The binder, a nanobody, covers a surface of helix and neighbouring strand on the ribosomal processing cysteine protease Prp from Candidatus Fermentithermobacillaceae bacterium. Every structure and binding effect described here is a prediction, not a laboratory measurement.

Target sequence: MVRARLLRKPAAVASGRAVLCGYVVEGHAGHGKHGSDIVCAAVSAISQTILFALQDILGESEVECRVEEGDMRVCIAPDKAAEEGPKALLKAFELGMRSIAHSYPQSVRIDDTGH

Starting binder sequence: QVQLQESGGGLVQAGGSLRLSCAASGNISSIYAMGWYRQAPGKERELVASIKFTGRTLYADSVKGRFTISRDNAKNTVYLQMNSLKPEDTAVYYCAAADLNRGPYNLLYEESYLYWGQGTQVTVSS

In silico complex, binder last:
Amino acid sequence: MVRARLLRKPAAVASGRAVLCGYVVEGHAGHGKHGSDIVCAAVSAISQTILFALQDILGESEVECRVEEGDMRVCIAPDKAAEEGPKALLKAFELGMRSIAHSYPQSVRIDDTGH
Amino acid sequence: QVQLQESGGGLVQAGGSLRLSCAASGNISSIYAMGWYRQAPGKERELVASIKFTGRTLYADSVKGRFTISRDNAKNTVYLQMNSLKPEDTAVYYCAAADLNRGPYNLLYEESYLYWGQGTQVTVSS
Repeated sequence: MVRARLLRKPAAVASGRAVLCGYVVEGHAGHGKHGSDIVCAAVSAISQTILFALQDILGESEVECRVEEGDMRVCIAPDKAAEEGPKALLKAFELGMRSIAHSYPQSVRIDDTGH
Repeated sequence: QVQLQESGGGLVQAGGSLRLSCAASGNISSIYAMGWYRQAPGKERELVASIKFTGRTLYADSVKGRFTISRDNAKNTVYLQMNSLKPEDTAVYYCAAADLNRGPYNLLYEESYLYWGQGTQVTVSS
């Protein structure tokens, strides 16, 4: 089971409204049934592509990226996440992951509780 | 299963220039960035410059404006043009490569570089 956690935090430039500013990808789809390799590839492609694009727009020092016990965490400052480029990239991550979770609900779950 | 071969090191007077080369060979399909680290005697190894397969570059503050990293995709080779050299640039320069299959995927982190060359000496005299 892969879990994609959406990170939302208040942004001053958005009048304190919570904005999507990062994500955590946890677990391995390879624990699932037939088709799990396709899901792992899709999750990895989306998460790596968005990470590299954020780094190219903002620079490596502005993008937190950690790998702990197999979990990949990507986060940027909320005010940066509200800018047009990063905002579009993070929305694309959300839409891509929600699409995979819809198609493979036993292999991917979305966690959007904001913590 | 990736080999990195540095060349171009040597002795140069302060204010001079050198060009380092690093050729990558072997199973290089997952390499997404290459770069240069340096280590002076008694000091920690530090990032000098790095370049992604997209052409985007990253430089240490101490070398910005003096050093230029570039890439020849056809030869799988990266170059470090070092201008306005100072005695403080004296170090062993190591080529390093980052792999898509290994995190943390941040080129500021030494852990992102899975493969390393043997190093080439650069000595800048007063």

Residues are numbered sequentially along each chain, not by an antibody scheme. At the start, binder CDR1 touches target F52, CDR2 meets Q55, D56 and E60, and CDR3 spreads from L51 and M72 to E60 and S61. Every change is made in the binder, on the best design so far, called the current lead.

## Step 1: P104->L and N106->R

In CDR3, P104 grazes target C65 and V67, while N106 rests against E60 and hydrogen-bonds to its backbone. What follows from making P104->L and N106->R together?

The pair is predicted to weaken binding greatly. No reliable pose emerges, and neither change can be blamed individually.

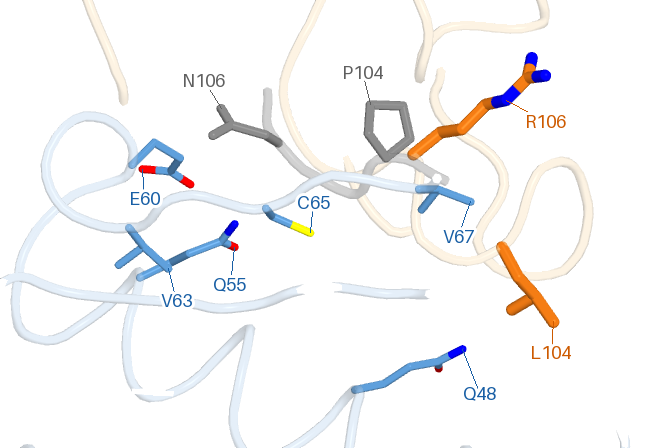
P104->L and N106->R, overlaid on the earlier pose near target E60, C65 and V67, with old side chains gray, new ones orange and target residues blue. Each close-up shows one of several predicted models, with close polar atoms joined by dashes; a bond that most other predictions lack is treated as absent in the text.

## Step 2: Y105->L

CDR3 residue Y105 lies against target L51, F52 and M72, with a backbone hydrogen bond to Q55. How does the smaller side chain of Y105->L fare?

It comes out ahead in the prediction and becomes the current lead. L105 keeps L51 and the Q55 bond, trading F52 and M72 for C65 and V67. Binder G103 gains a backbone-to-backbone hydrogen bond with V67, L107 a backbone bond to E60, and L100 a contact with Q48, although K52 loses its salt bridge to D56. Leucine probably lets the loop settle closer to the target's strand.

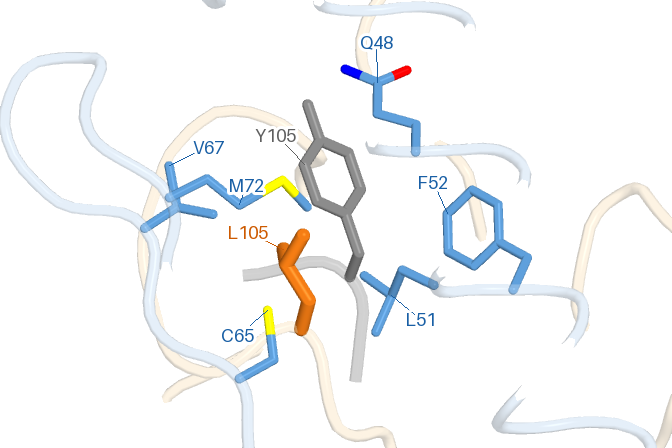
Y105->L among target L51, F52, C65, V67 and M72.

## Step 3: L107->R

L107, also in CDR3, bonds to target E60 through its backbone. Does L107->R suit a position beside this acid?

The variant falls far behind in the prediction, with no dependable pose. A backbone contact does not explain such sensitivity to the side chain.

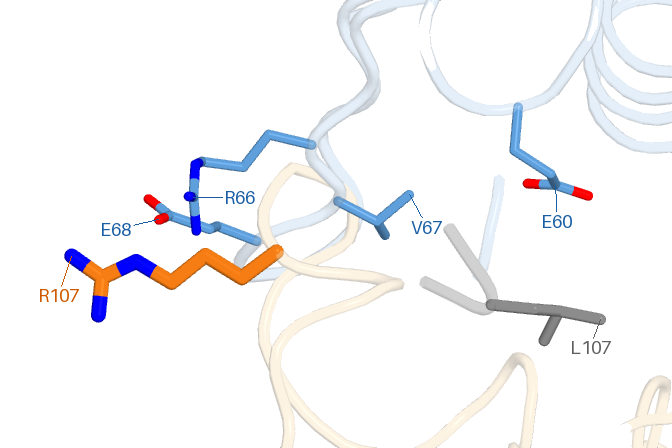
L107->R, overlaid on the earlier pose near target E60, R66, V67 and E68.

## Step 4: P104->G

P104 only brushes target C65 and R66. What does P104->G do with so light a contact?

It is predicted to weaken binding sharply, and the binder cannot be placed with confidence. Proline restricts the backbone while glycine frees it, so the ring may be holding CDR3 in shape.

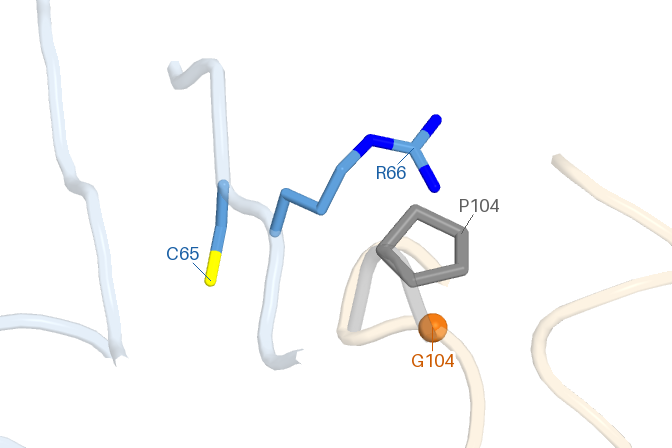
P104->G, overlaid on the earlier pose beside target C65 and R66.

## Step 5: L100->W

L100 in CDR3 sits against Q48 and F52 on the target's helix. What does the larger ring system of L100->W bring?

Binding is predicted to weaken. W100 keeps Q48 but loses F52, suggesting that the rigid indole fits here less well than leucine.

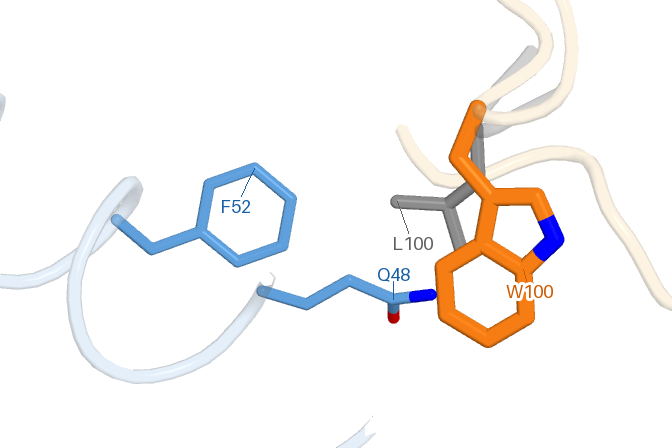
L100->W beside target Q48 and F52.

## Step 6: R102->K and Y109->R

Within CDR3, R102 skims target V67, and Y109 has no lasting contact with the target. How do R102->K and Y109->R perform together?

They are predicted to strengthen binding, and both join the current lead. K102 lightly touches V67 and E68, R109 sits near the similarly charged R66, and binder L108 loses target S61. These contacts do not explain the gain, and neither change can take the credit alone.

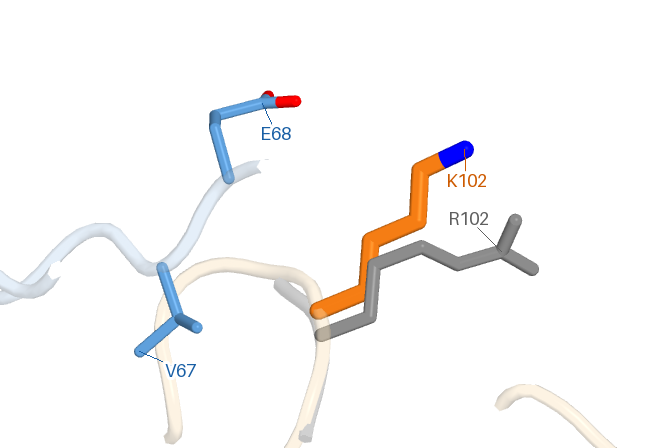
R102->K near target V67 and E68.

## Step 7: Y32->F

Y32 in CDR1 leans on target F52. Does removing its hydroxyl with Y32->F matter?

The prediction is about level, so the current lead keeps tyrosine. F32 still meets F52, which suggests that the hydroxyl contributes little. Elsewhere, binder L107 gains contact with E60, while R56 loses a hydrogen bond to the backbone of target D56.

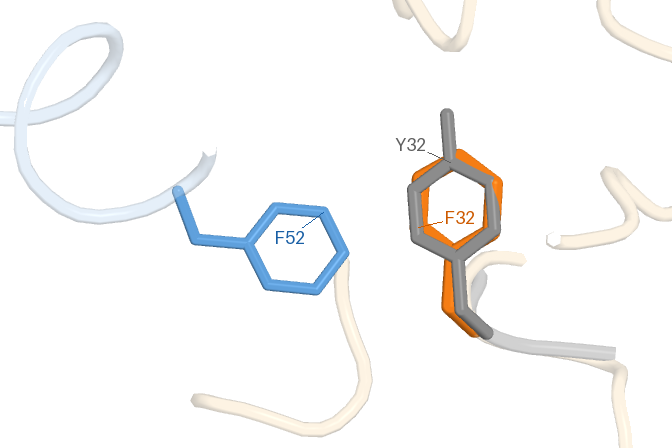
Y32->F against target F52.

## Step 8: P104->L

In the current lead, P104 rests against target R66. What does P104->L do on its own?

It comes out behind in the prediction. L104 only grazes C65 and R66, binder E111 loses a salt bridge with R66, and R109 moves away from that residue. With glycine also disfavored, proline's constraint on the loop seems the likeliest advantage.

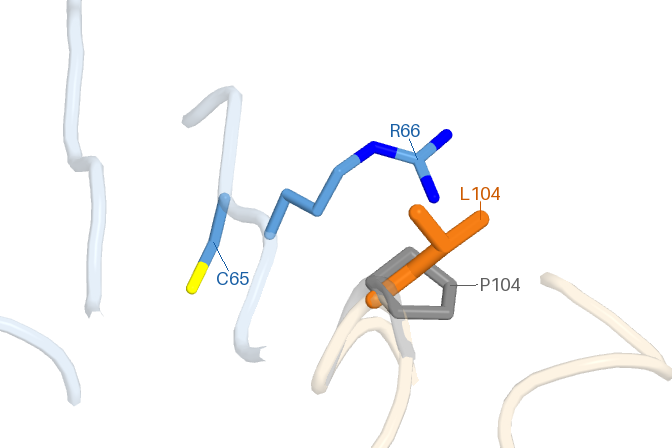
P104->L beside target C65 and R66.

## Step 9: K52->F

Binder K52, in CDR2, hydrogen-bonds to target Q55 and forms a salt bridge with E60. How is the aromatic ring of K52->F received?

Predicted binding is far weaker, and no trustworthy pose is found. Phenylalanine can make neither interaction, so it probably leaves these polar target groups without a partner.

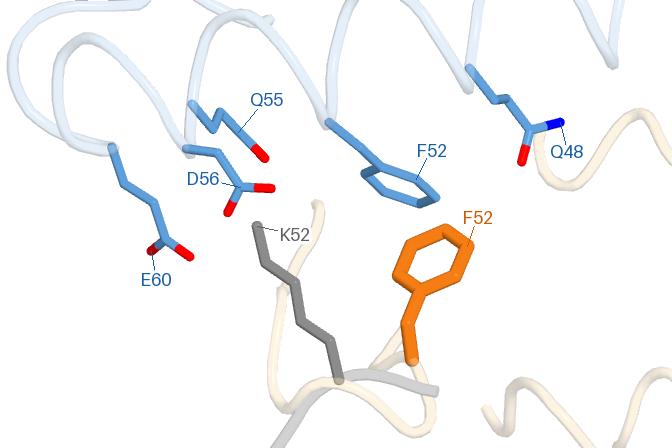
K52->F, overlaid on the earlier pose near target F52, Q55, D56 and E60.

## Step 10: T54->Y

Nearby in CDR2, T54 makes no consistent contact with the target. What comes of T54->Y?

This change is predicted to strengthen binding and is carried into the current lead. Y54 lies against target F52 and D56 and hydrogen-bonds to D56. Binder K52 regains its salt bridge with D56, and L107 settles against E60. Tyrosine seems to offer both the reach and the mixed character needed where an aromatic residue adjoins an acid.

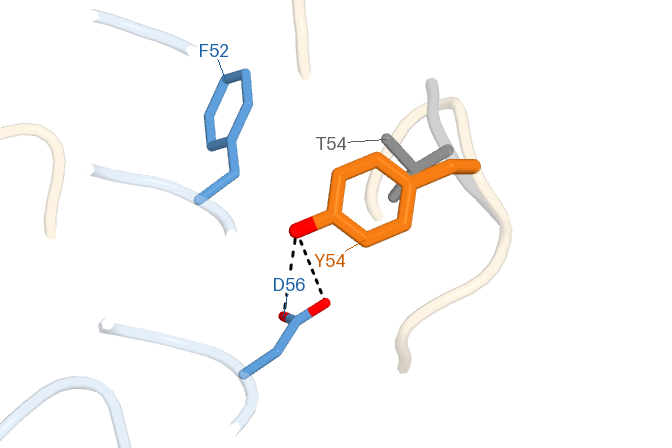
T54->Y beside target F52 and D56.

## Step 11: G103->N

G103 in CDR3 pairs its backbone with that of target V67. What happens when G103->N adds a side chain?

The design lands far behind in the prediction. N103 touches V67, but the backbone bond is gone, as are the L100 contact with Q48 and the E111 salt bridge with R66. Glycine probably permits a close approach or backbone geometry that asparagine cannot match.

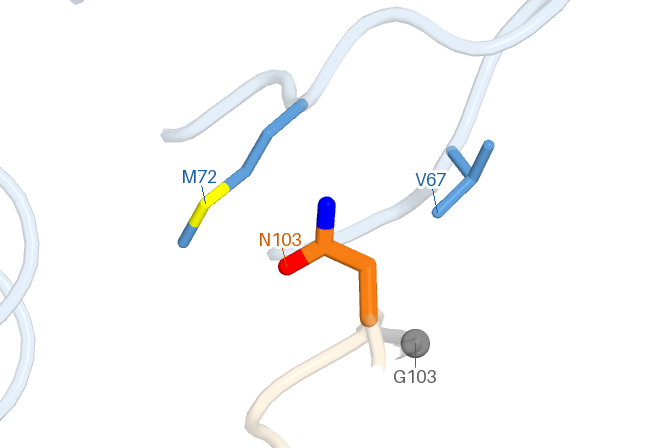
G103->N near target V67 and M72, with the old binder overlaid on the new pose.

## Step 12: L58->K

CDR2 residue L58 rests against target E60. How does a positive charge there, L58->K, play out?

It is predicted to weaken binding substantially. K58 hardly reaches E60, and CDR2 loses the K52 salt bridge and Y54 hydrogen bond to D56, along with the F53 contact with target F52. Leucine may support the loop in a way that flexible lysine cannot.

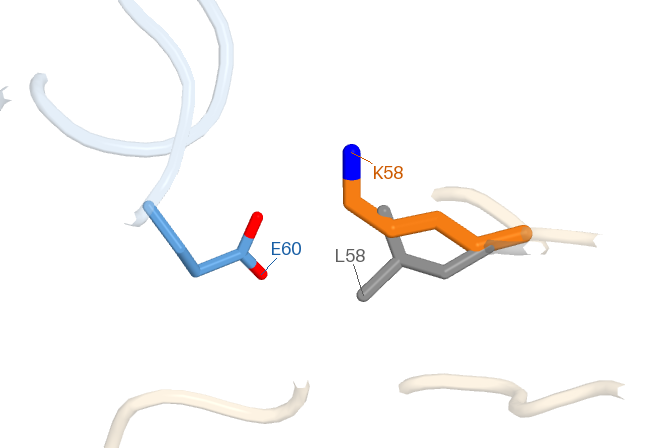
L58->K beside target E60.

## Step 13: L105->F

L105 nestles among target L51, C65 and V67, its backbone bonded to Q55. Where does L105->F leave the design?

It finishes behind in the prediction. F105 keeps those contacts, but G103 loses its backbone bond to V67 and P104 leaves R66. Like the original tyrosine, the ring may hold the loop away from the strand.

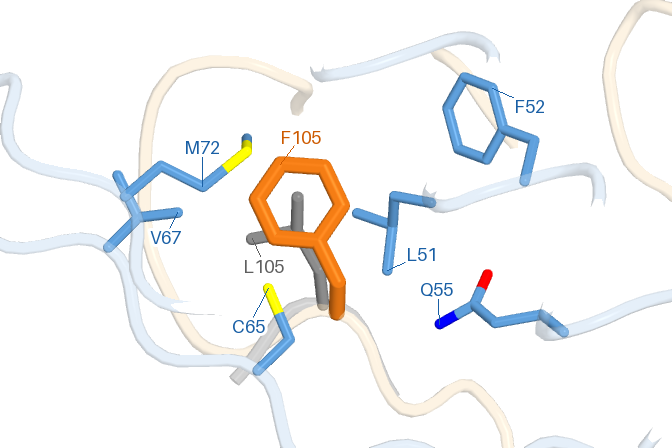
L105->F among target L51, Q55, C65 and V67.

## Step 14: R56->M

Binder R56, in CDR2, lies against target D56 and hydrogen-bonds to its backbone. What is the effect of removing the charge with R56->M?

Predicted binding is essentially unchanged, and arginine stays in the current lead. M56 merely brushes D56 and E60, so the arginine's contacts appear to add little.

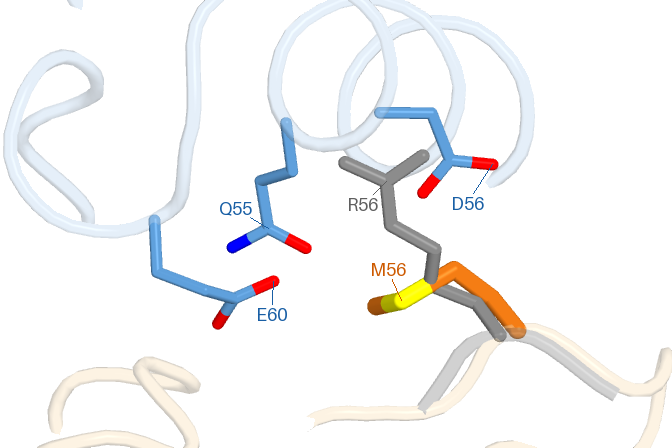
R56->M near target Q55, D56 and E60.

## Step 15: L105->D

Back in CDR3, L105 contacts target L51, C65, V67 and, through its backbone, Q55. How does the short, acidic side chain of L105->D do?

The prediction puts it far behind. D105 only skims Q55, C65 and V67, and the G103 bond to V67, the P104 contact with R66 and the F53 contact with target F52 disappear. Burying a charge in this nonpolar patch is probably costly.

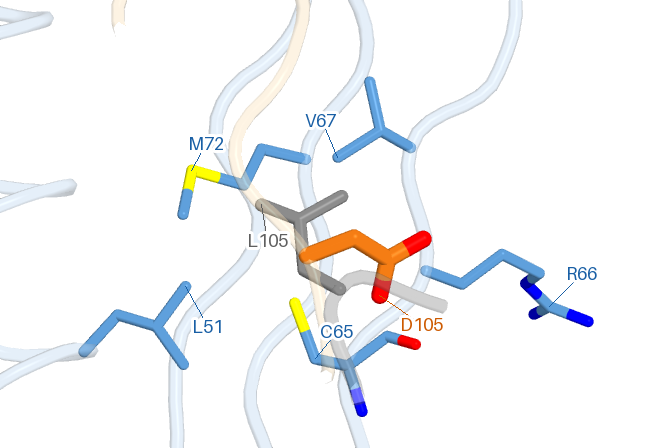
L105->D among target L51, C65, R66, V67 and M72.

## Step 16: Y54->D

Y54 spans target F52 and D56, hydrogen-bonding to the latter. What does Y54->D do in its place?

A large weakening of binding is predicted. D54 has no lasting target contact, K52 loses its salt bridge to D56, and L58 leaves E60. Like threonine, aspartate seems too short, and it may also repel D56.

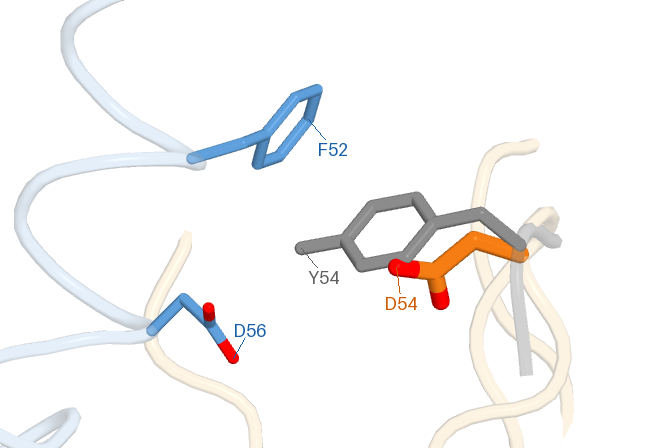
Y54->D near target F52 and D56.

## What this target wants

The best design is the lead from step 10, carrying Y105->L, R102->K, Y109->R and T54->Y. It comes out far ahead of the start in the prediction, with a confidently modelled interface.

Final binder sequence: QVQLQESGGGLVQAGGSLRLSCAASGNISSIYAMGWYRQAPGKERELVASIKFYGRTLYADSVKGRFTISRDNAKNTVYLQMNSLKPEDTAVYYCAAADLNKGPLNLLREESYLYWGQGTQVTVSS

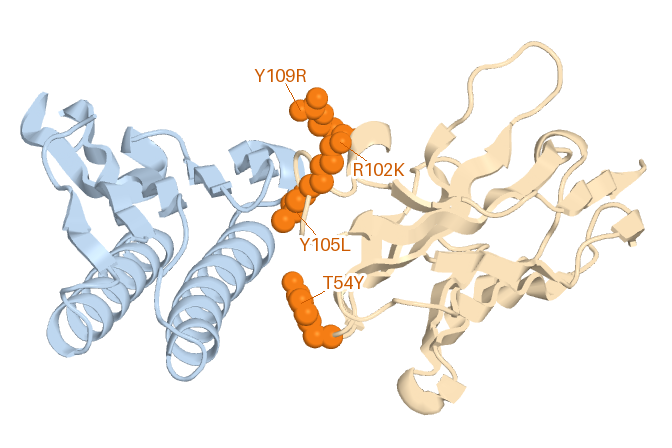
The final complex, with the target pale blue, the binder pale orange and the side chains that differ from the start as orange spheres.

In CDR3, the predictions favor leucine at 105, against target L51, C65 and V67, over aromatic rings and especially over aspartate. They favor glycine at 103 for backbone pairing with V67, proline at 104 beside R66, and leucine over tryptophan at 100, against Q48 and F52. K102 and R109 are supported only as a pair.

In CDR2, they favor lysine at 52 for target Q55, D56 and E60, and tyrosine at 54 to span F52 and D56. Positions 32 and 56 tolerate the one alternative tried at each.

The predictions argue against an acid at 54, phenylalanine at 52, and positive charges in place of L58 or L107. Although both leucines sit beside target E60, a nearby acid is not enough reason to add a base.